The target is a DUF493 domain-containing protein from an unclassified member of Candidatus Margulisiibacteriota, and the sequence used may be just one domain of it. The site spans a set of β-strands with their loops, a neighbouring helix and the N-terminal segment. The structures and binding effects described here, however plausible, were all computed and never measured.

Target sequence: MNNEWINLKPNNMDIFIDSKVQYPVTFELKVIIEAIKPEQENLGLLVEIFDGLRVSYSKVSTNASKTGKYVSFSVKVTIVSKEIFDRLYEEIGKIPHVKAAI

The starting design was a helical minibinder of 90 residues: GEEEELREFINFFKSIKGKSAKEMKEALSSPKFQKLMEKFASRNFIRGLRTVRALKEVLSDGDDDDDDQIFFLNAIADKFIKIAEDKLKQ

The two are predicted to dock like this:
């Protein structure tokens, strides 16, 4: 009962949303990572993904959680196609300590 | 209309920032929030889908420290606010 909205079916939203996105799309990507590795190493992994997919990026900033357990990377990205959009999030998800990519 | 709904969405997330993890989770489990999120989903925001998934994961995970939960919830709130603000400019 307490999290009724959490039962929204993402698949229905995914199919419907994908048909209406106009590319190129520019937005702020936020990636939250456990602070196990140095911040510069995690940023390097992200930049390698951006470079490999030819994703334009700028305005990189970081923010650490109060406990120091997590760091958030905020990056302005421009994505030119649905294929690149999907691959970007897939590759970020392969980073072993990524907690969220939004 | 849509503009009023987007402003209500923004104001909701602004109002919960700075609260305790418990208070934020209670607000995010409320019928008011459920209705706001149903309207948000119907507006076809692809970035919103990723943020909804992240929110569901945070609300399901009871193991993190309250300060880390606040960190996640604030980041998610900021993202929803930004998505809605960008939509208002269209």
């Amino acid at each position: 009962m307490n999290n009724e909205w959490i039962n929204l079916k993402p698949n229905n939203m995914d199919i419907f949303i994908d048909s209406k996105v106009q590319y190129p799309v520019t937005f702020e990507l936020k990636v939250i990572i456990e602070a196990i590795k140095p911040e510069q190493e995690n940023l390097g992994l992200l930049v390698e993904i951006f470079d490999g997919l030819r994703v334009s990026y700028s305005k990189v900033s970081t923010n650490a959680s109060k406990t120091g357990k997590y760091v958030s990377f905020s990056v302005k990205v421009t994505i030119v196609s649905k294929e690149i959009f999907d691959r970007l999030y897939e590759e970020i998800g392969k980073i072993p300590h990524v907690k969220a990519a939004i | 209309g849509e503009e009023e709904e987007l402003r209500e969405f923004i104001n909701f997330f602004k109002s919960i920032k700075g609260k305790s993890a418990k208070e934020m989770k209670e607000a995010l489990s409320s019928p008011k929030f459920q209705k706001l999120m149903e309207k948000f989903a119907s507006r076809n925001f692809i970035r919103g889908l990723r943020t909804v998934r992240a929110l569901k994961e945070v609300l399901s995970d009871g193991d993190d420290d309250d300060d880390d939960q606040i960190f996640f919830l604030n980041a998610i709130a900021d993202k929803f606010i930004k998505i809605a603000e960008d939509k208002l400019k269209q």

Binder helix 4 ran past target W5, F27, F85 and Y89, while helix 5 lay across the strands around target I32, Y70 and I102. All mutations were in the binder, and each mutant was compared with its parent, the best design up to that point.

The first mutant, T51I/F71V, gave a large predicted loss. In the parent, binder T51 only grazed target I102, but F71 rested against target N63, A64, S65 and Y70 through S72. The mutant could not be placed on the target with confidence. Valine is probably too small to cover that patch, though T51I may share the blame.

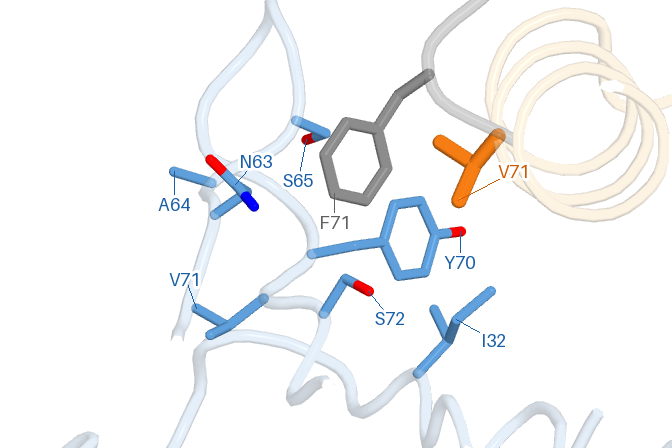
F71V near target N63, S65, Y70 and S72, with the old side chain gray, the new one orange and target residues blue. Throughout, dashed lines are the polar contacts of just the one model drawn; the text follows the consensus of the predictions, so the two can differ.

M37L/I46Y/D68L/F72Y left predicted binding about level. The pose shifted, with L37 moving from target W5 to L8 and Y46 lying against target K20 and V21, away from F85. L68 gave up hydrogen bonds to target S65 and T67 and packed on Y70 and K99, while Y72 still reached target I32. These exchanges may have cancelled out, and the parent stayed.

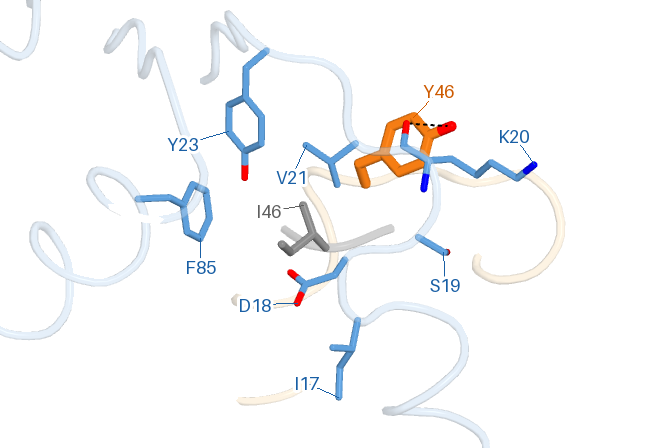
I46Y with target I17, K20, V21 and F85.

K19L/F72I produced a predicted gain and became the parent. Position 19 had no stable contact either way. I72 met the same target residues as the phenylalanine, I32, Y70 and K99, and binder D64 added a salt bridge to target K99. A compact branched side chain may sit more easily here, but an indirect effect of K19L cannot be excluded.

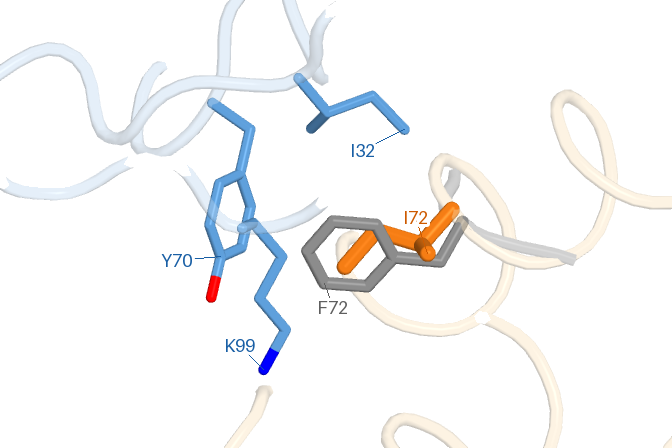
F72I among target I32, Y70 and K99.

With I46D/R47Q/D64F/K79Q came a large predicted loss. D46 gained a hydrogen bond to target Y23 and a salt bridge to K82, and both glutamines bonded to the backbone of target E28. F64, however, gave up salt bridges to target K69 and K99 and a hydrogen bond to Y70. The set also removed two positive charges, and the contacts did not single out a cause.

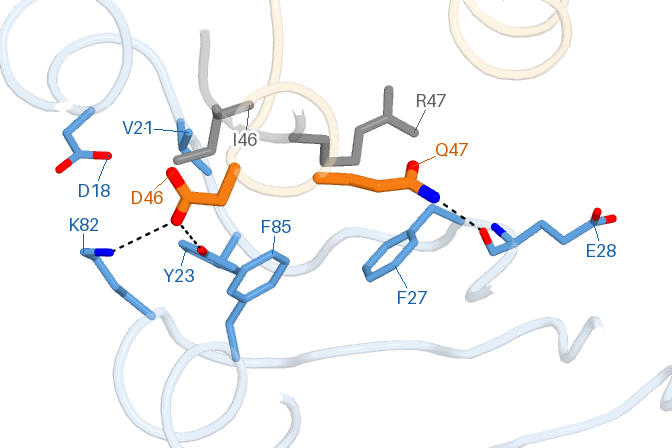
I46D/R47Q near target Y23, F27, E28, K82 and F85.

M37F/F45I/L55M/F71Y resulted in a predicted loss. F37 no longer touched target W5, and I45 lost the phenylalanine's packing on target M13 and F16, although M55 stayed on W5. Y71 added hydrogen bonds to target N63 and S72. Those may have failed to repay the thinner packing on the target's N-terminal segment.

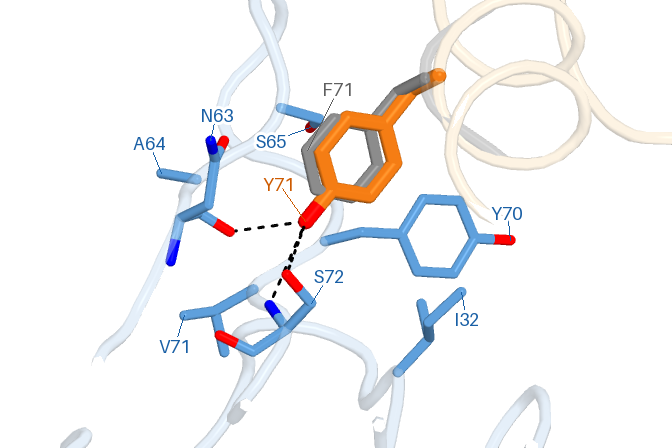
F71Y beside target N63, A64, S65, Y70 and S72.

I46Y/L49V/E57K/K79V brought a predicted gain and was carried forward. Y46 extended its packing from target V21 to F27 and F85, while V49 kept the same partners and K57 remained peripheral. V79 surrendered a bond to the backbone of target E28 but packed on K30 and I102, and binder R47 now bonded to the backbones of E28 and I102. Removing a lysine from beside target K30 may have helped, as may the added aromatic packing.

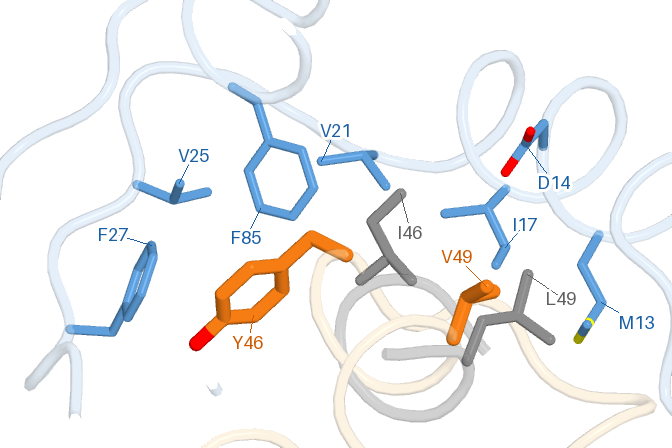
I46Y/L49V with target M13, I17, V21, F27 and F85.

For Y46I/L55A/D67N/F71W, the result was a predicted loss. I46 dropped the contact with target F27, A55 touched target W5, and N67 let go of target K66. The larger W71 added target I32 and V71, but binder D68 lost its hydrogen bond to target S65. The indole may have crowded that loop, though the other mutations could also account for the result.

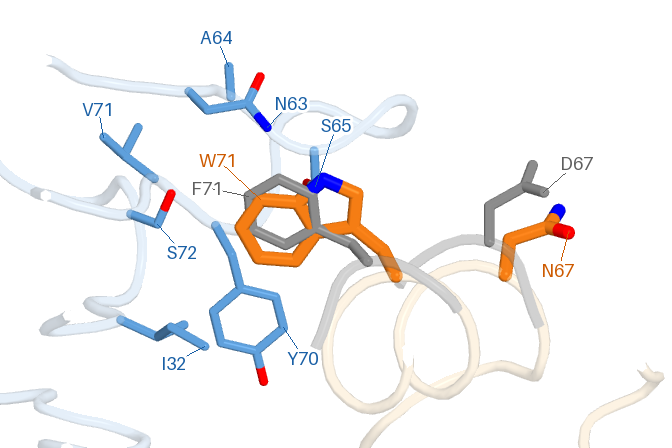
F71W/D67N around target I32, N63, S65 and Y70.

A large predicted loss followed L28Q/F33V/D65E/I72A. Positions 28 and 33 both lost touch with target W5, and E65 was as marginal as the aspartate. A72 hardly reached target I32 and K99 and no longer met Y70. Alanine likely left a hollow there, and the two substitutions for large hydrophobic residues may also have loosened the binder's own fold.

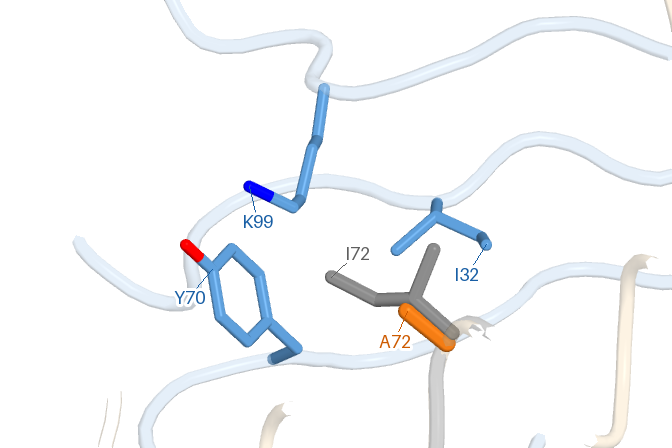
I72A facing target I32, Y70 and K99.

S42V/F45N/A75N/I76F earned a predicted gain and took over as parent. V42 and N45 made only glancing contacts. Position 75, previously at the edge of reach, now packed on target K30 and I32 and hydrogen-bonded to S72, while F76 covered target A100 and I102. Binder Y46 also moved toward target D86 and bonded to it. Fuller packing of helix 5 against the strands was a likely contributor.

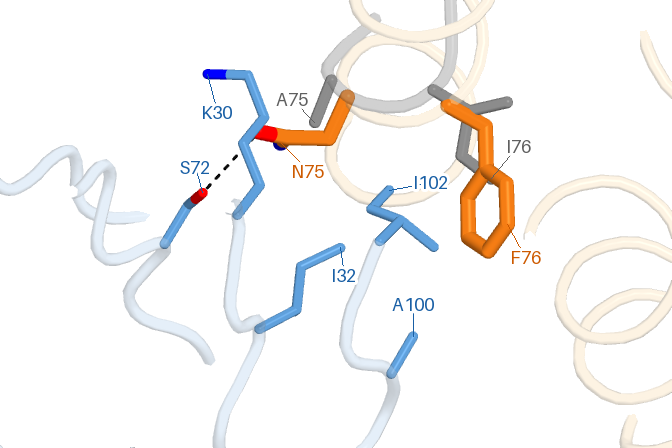
A75N/I76F against target K30, I32, S72, A100 and I102.

V42Y/N44F/Y46D/R50W yielded a predicted gain, and all four mutations were kept. Y42 packed on target N12 and I15, while F44 found no lasting partner. D46 traded a bond to target D86 for a hydrogen bond to Y23 and a salt bridge to K82. W50 spread from target F85 and Y89 to D86 and E90, donating a hydrogen bond to D86. Aspartate had made the same polar contacts in an earlier losing mutant, so its value probably depended on the accompanying residues.

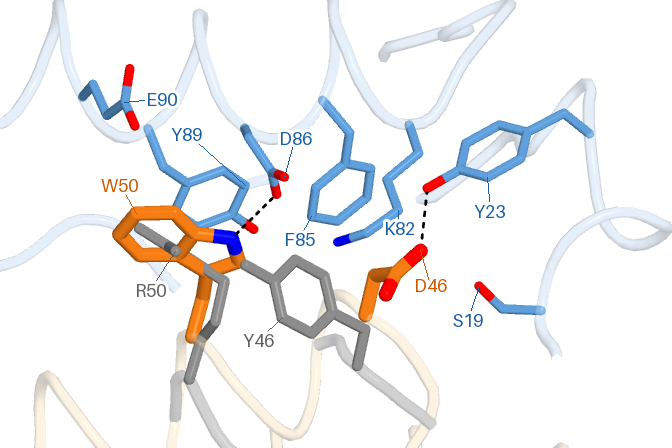
Y46D/R50W with target Y23, K82, F85, D86, Y89 and E90.

L28F/Q34I/R47K/S60N registered a predicted loss. K47 preserved the arginine's packing on target F27 and its bonds to the backbones of E28 and I102. I34 switched from target L8 to W5, and positions 28 and 60 stayed marginal or out of contact. Nothing in these contacts clearly explained the drop.

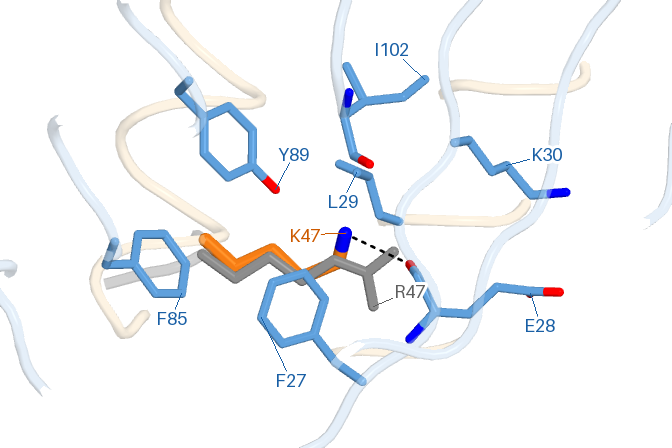
R47K near target F27, E28 and I102.

A41Q/V79M led to a large predicted loss. Q41 only brushed the target, as the alanine had. M79 retained target K30 and I102, but binder R47 lost its bond to the I102 backbone. The longer methionine may have disturbed the fit around the target's C-terminus.

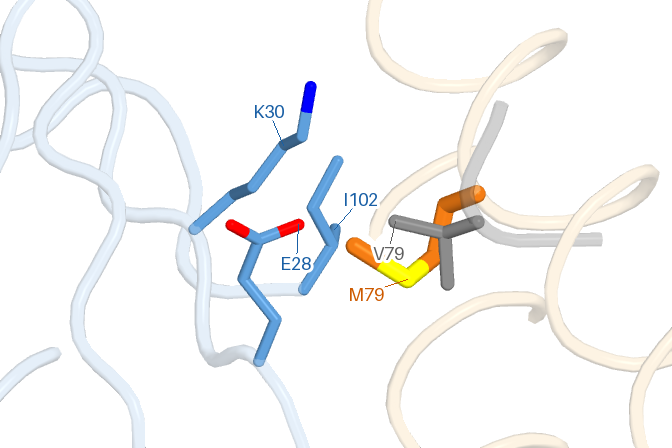
V79M beside target E28, K30 and I102.

S29L/A41Q/Y42S/I72W made little predicted difference, so the parent stood. L29 picked up target N3 and I6 and Q41 reached M13, while S42 lost the packing on target N12 and I15. W72 kept the isoleucine's partners, suggesting room for a large ring. Since A41Q was tolerated here, V79M became the stronger suspect for the previous loss.

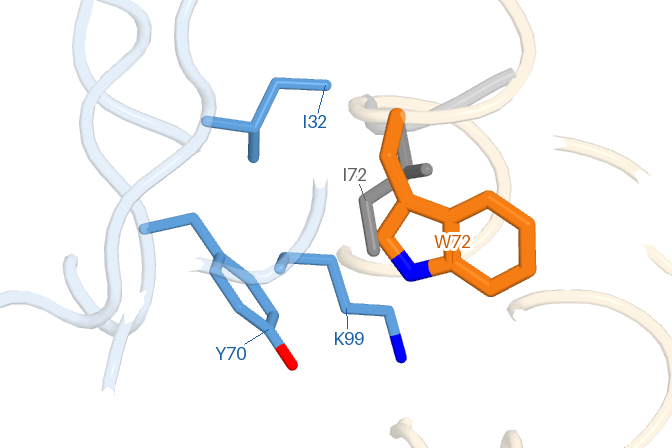
I72W among target I32, Y70 and K99.

W50Q/D61E was also roughly neutral in the predictions and was not adopted. E61 maintained the salt bridge to target K99. Q50 lost target D86 and E90 but still packed on F85 and Y89, and it found a hydrogen bond to the backbone of target A101. That bond may have compensated for the smaller surface.

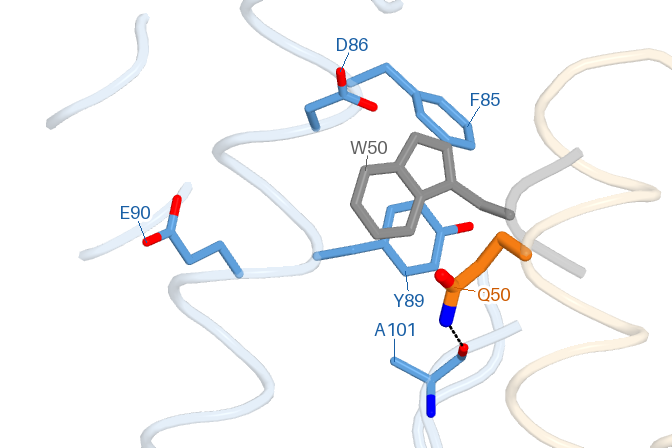
W50Q with target F85, D86, Y89, E90 and A101.

F33I/Y42I/L59M/F76Y suffered a large predicted loss. I42 lost the packing on target N12 and I15, and M59 left target W5. Y76 kept target A100 and I102, so its hydroxyl may have carried a burial cost. Position 33 had no stable target contact before or after, but could have mattered to the fold. No single cause stood out.

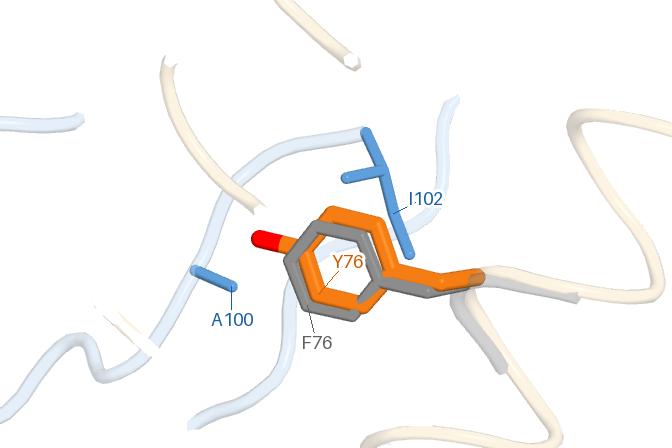
F76Y over target A100 and I102.

Predicted binding hardly moved with E38N/K56A/L59M/F71Y, and the parent was retained. N38 stayed clear of the target, while A56 and M59 both touched target W5. Y71 again bonded to target N63 and S72, but binder N75 lost its bond to S72 and binder D68 its bond to target S65. The hydroxyl seemed to rearrange the polar network without improving it.

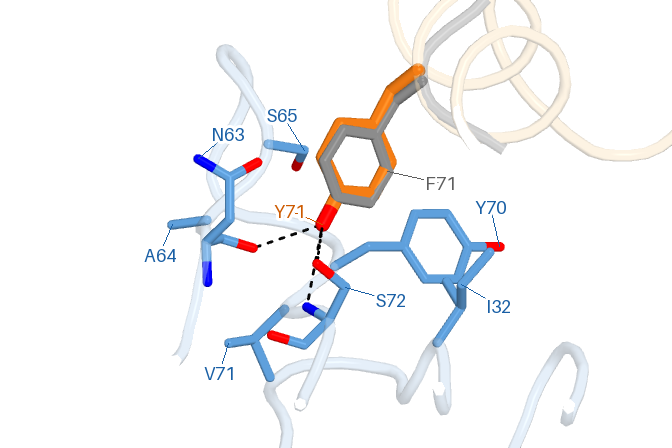
F71Y near target N63, S65, Y70 and S72.

A41H/W50L/L55Y/S60M came out as a large predicted loss. H41 and M60 made little or no contact, and Y55 packed on target W5. L50 held target F85 and Y89 but lost D86 and E90, with no replacement hydrogen bond of the kind glutamine had made. That may have mattered, as may fitting a bulky tyrosine at 55.

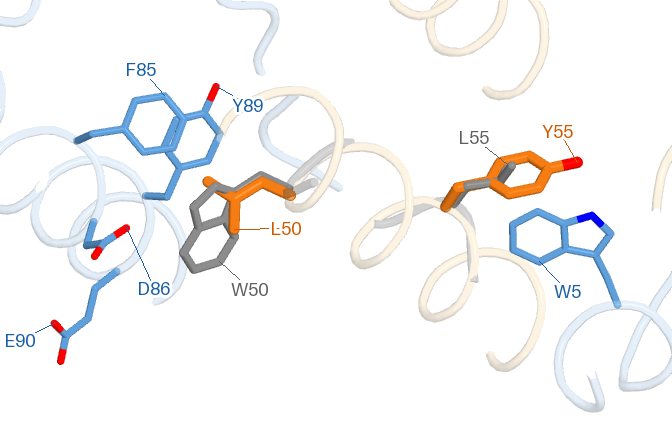
W50L/L55Y with target W5, F85, D86, Y89 and E90.

Y42A/R47Q/D61E/D64F showed no appreciable predicted change and was not kept. A42 left the target, Q47 retained target F27 and the E28 backbone bond, and E61 still paired with target K99. F64 again exchanged its salt bridges for packing on target Y70 and K99. R47Q and D64F were thus tolerable in this setting, despite both appearing in an earlier large predicted loss.

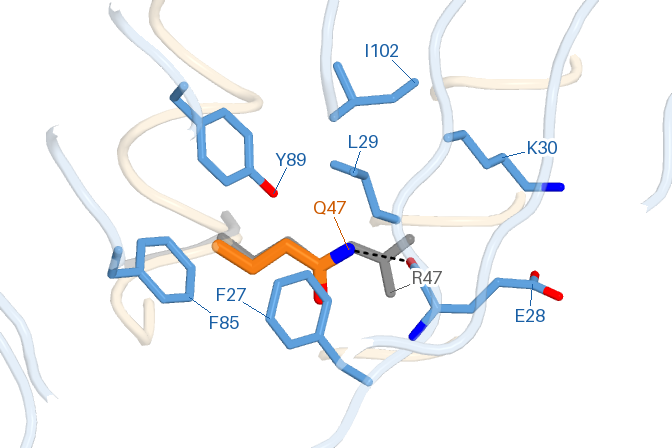
R47Q beside target F27, E28 and I102.

The best design overall was the one reached with V42Y/N44F/Y46D/R50W. It showed a large predicted gain over the start and had a confidently modelled interface. In total it carried K19L/S42Y/N44F/F45N/I46D/L49V/R50W/E57K/F72I/A75N/I76F/K79V.

Its sequence: GEEEELREFINFFKSIKGLSAKEMKEALSSPKFQKLMEKFAYRFNDRGVWTVRALKKVLSDGDDDDDDQIFILNNFADVFIKIAEDKLKQ

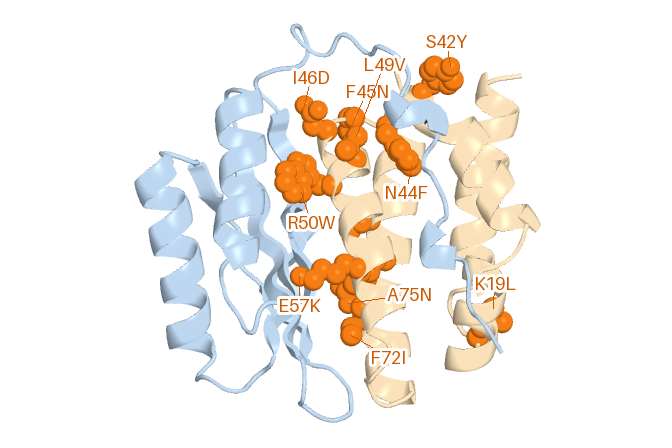
The whole final complex, with the target pale blue, the binder pale orange and side chains that differ from the start shown as orange spheres.

Because mutations always came in groups, the preferences at single positions are inferences. The predictions favored close packing of binder helix 5 on the target's strands. That meant phenylalanine at 71 over target N63 to S65 and Y70, with tyrosine tolerated once, and isoleucine or an aromatic residue at 72 against target I32 and Y70. It also meant asparagine at 75 bonding to target S72, phenylalanine at 76 over target A100 and I102, and a compact valine at 79 by target K30 and I102.

On helix 4, they favored a residue at 50 that both packs on target F85 and Y89 and forms a hydrogen bond, such as tryptophan or glutamine. Aspartate at 46 complemented target Y23 and K82, and arginine at 47 bonded to the target backbone at E28 and I102. An acidic residue at 61 paired with target K99, and D68 bonded to target S65 and T67, while binder Y42 and D64 appeared more replaceable.

The substitutions to be most wary of, each seen only in mutants with large predicted losses, were valine at 71, alanine at 72, tyrosine at 76, methionine or glutamine at 79, leucine at 50, and smaller residues in place of binder F33.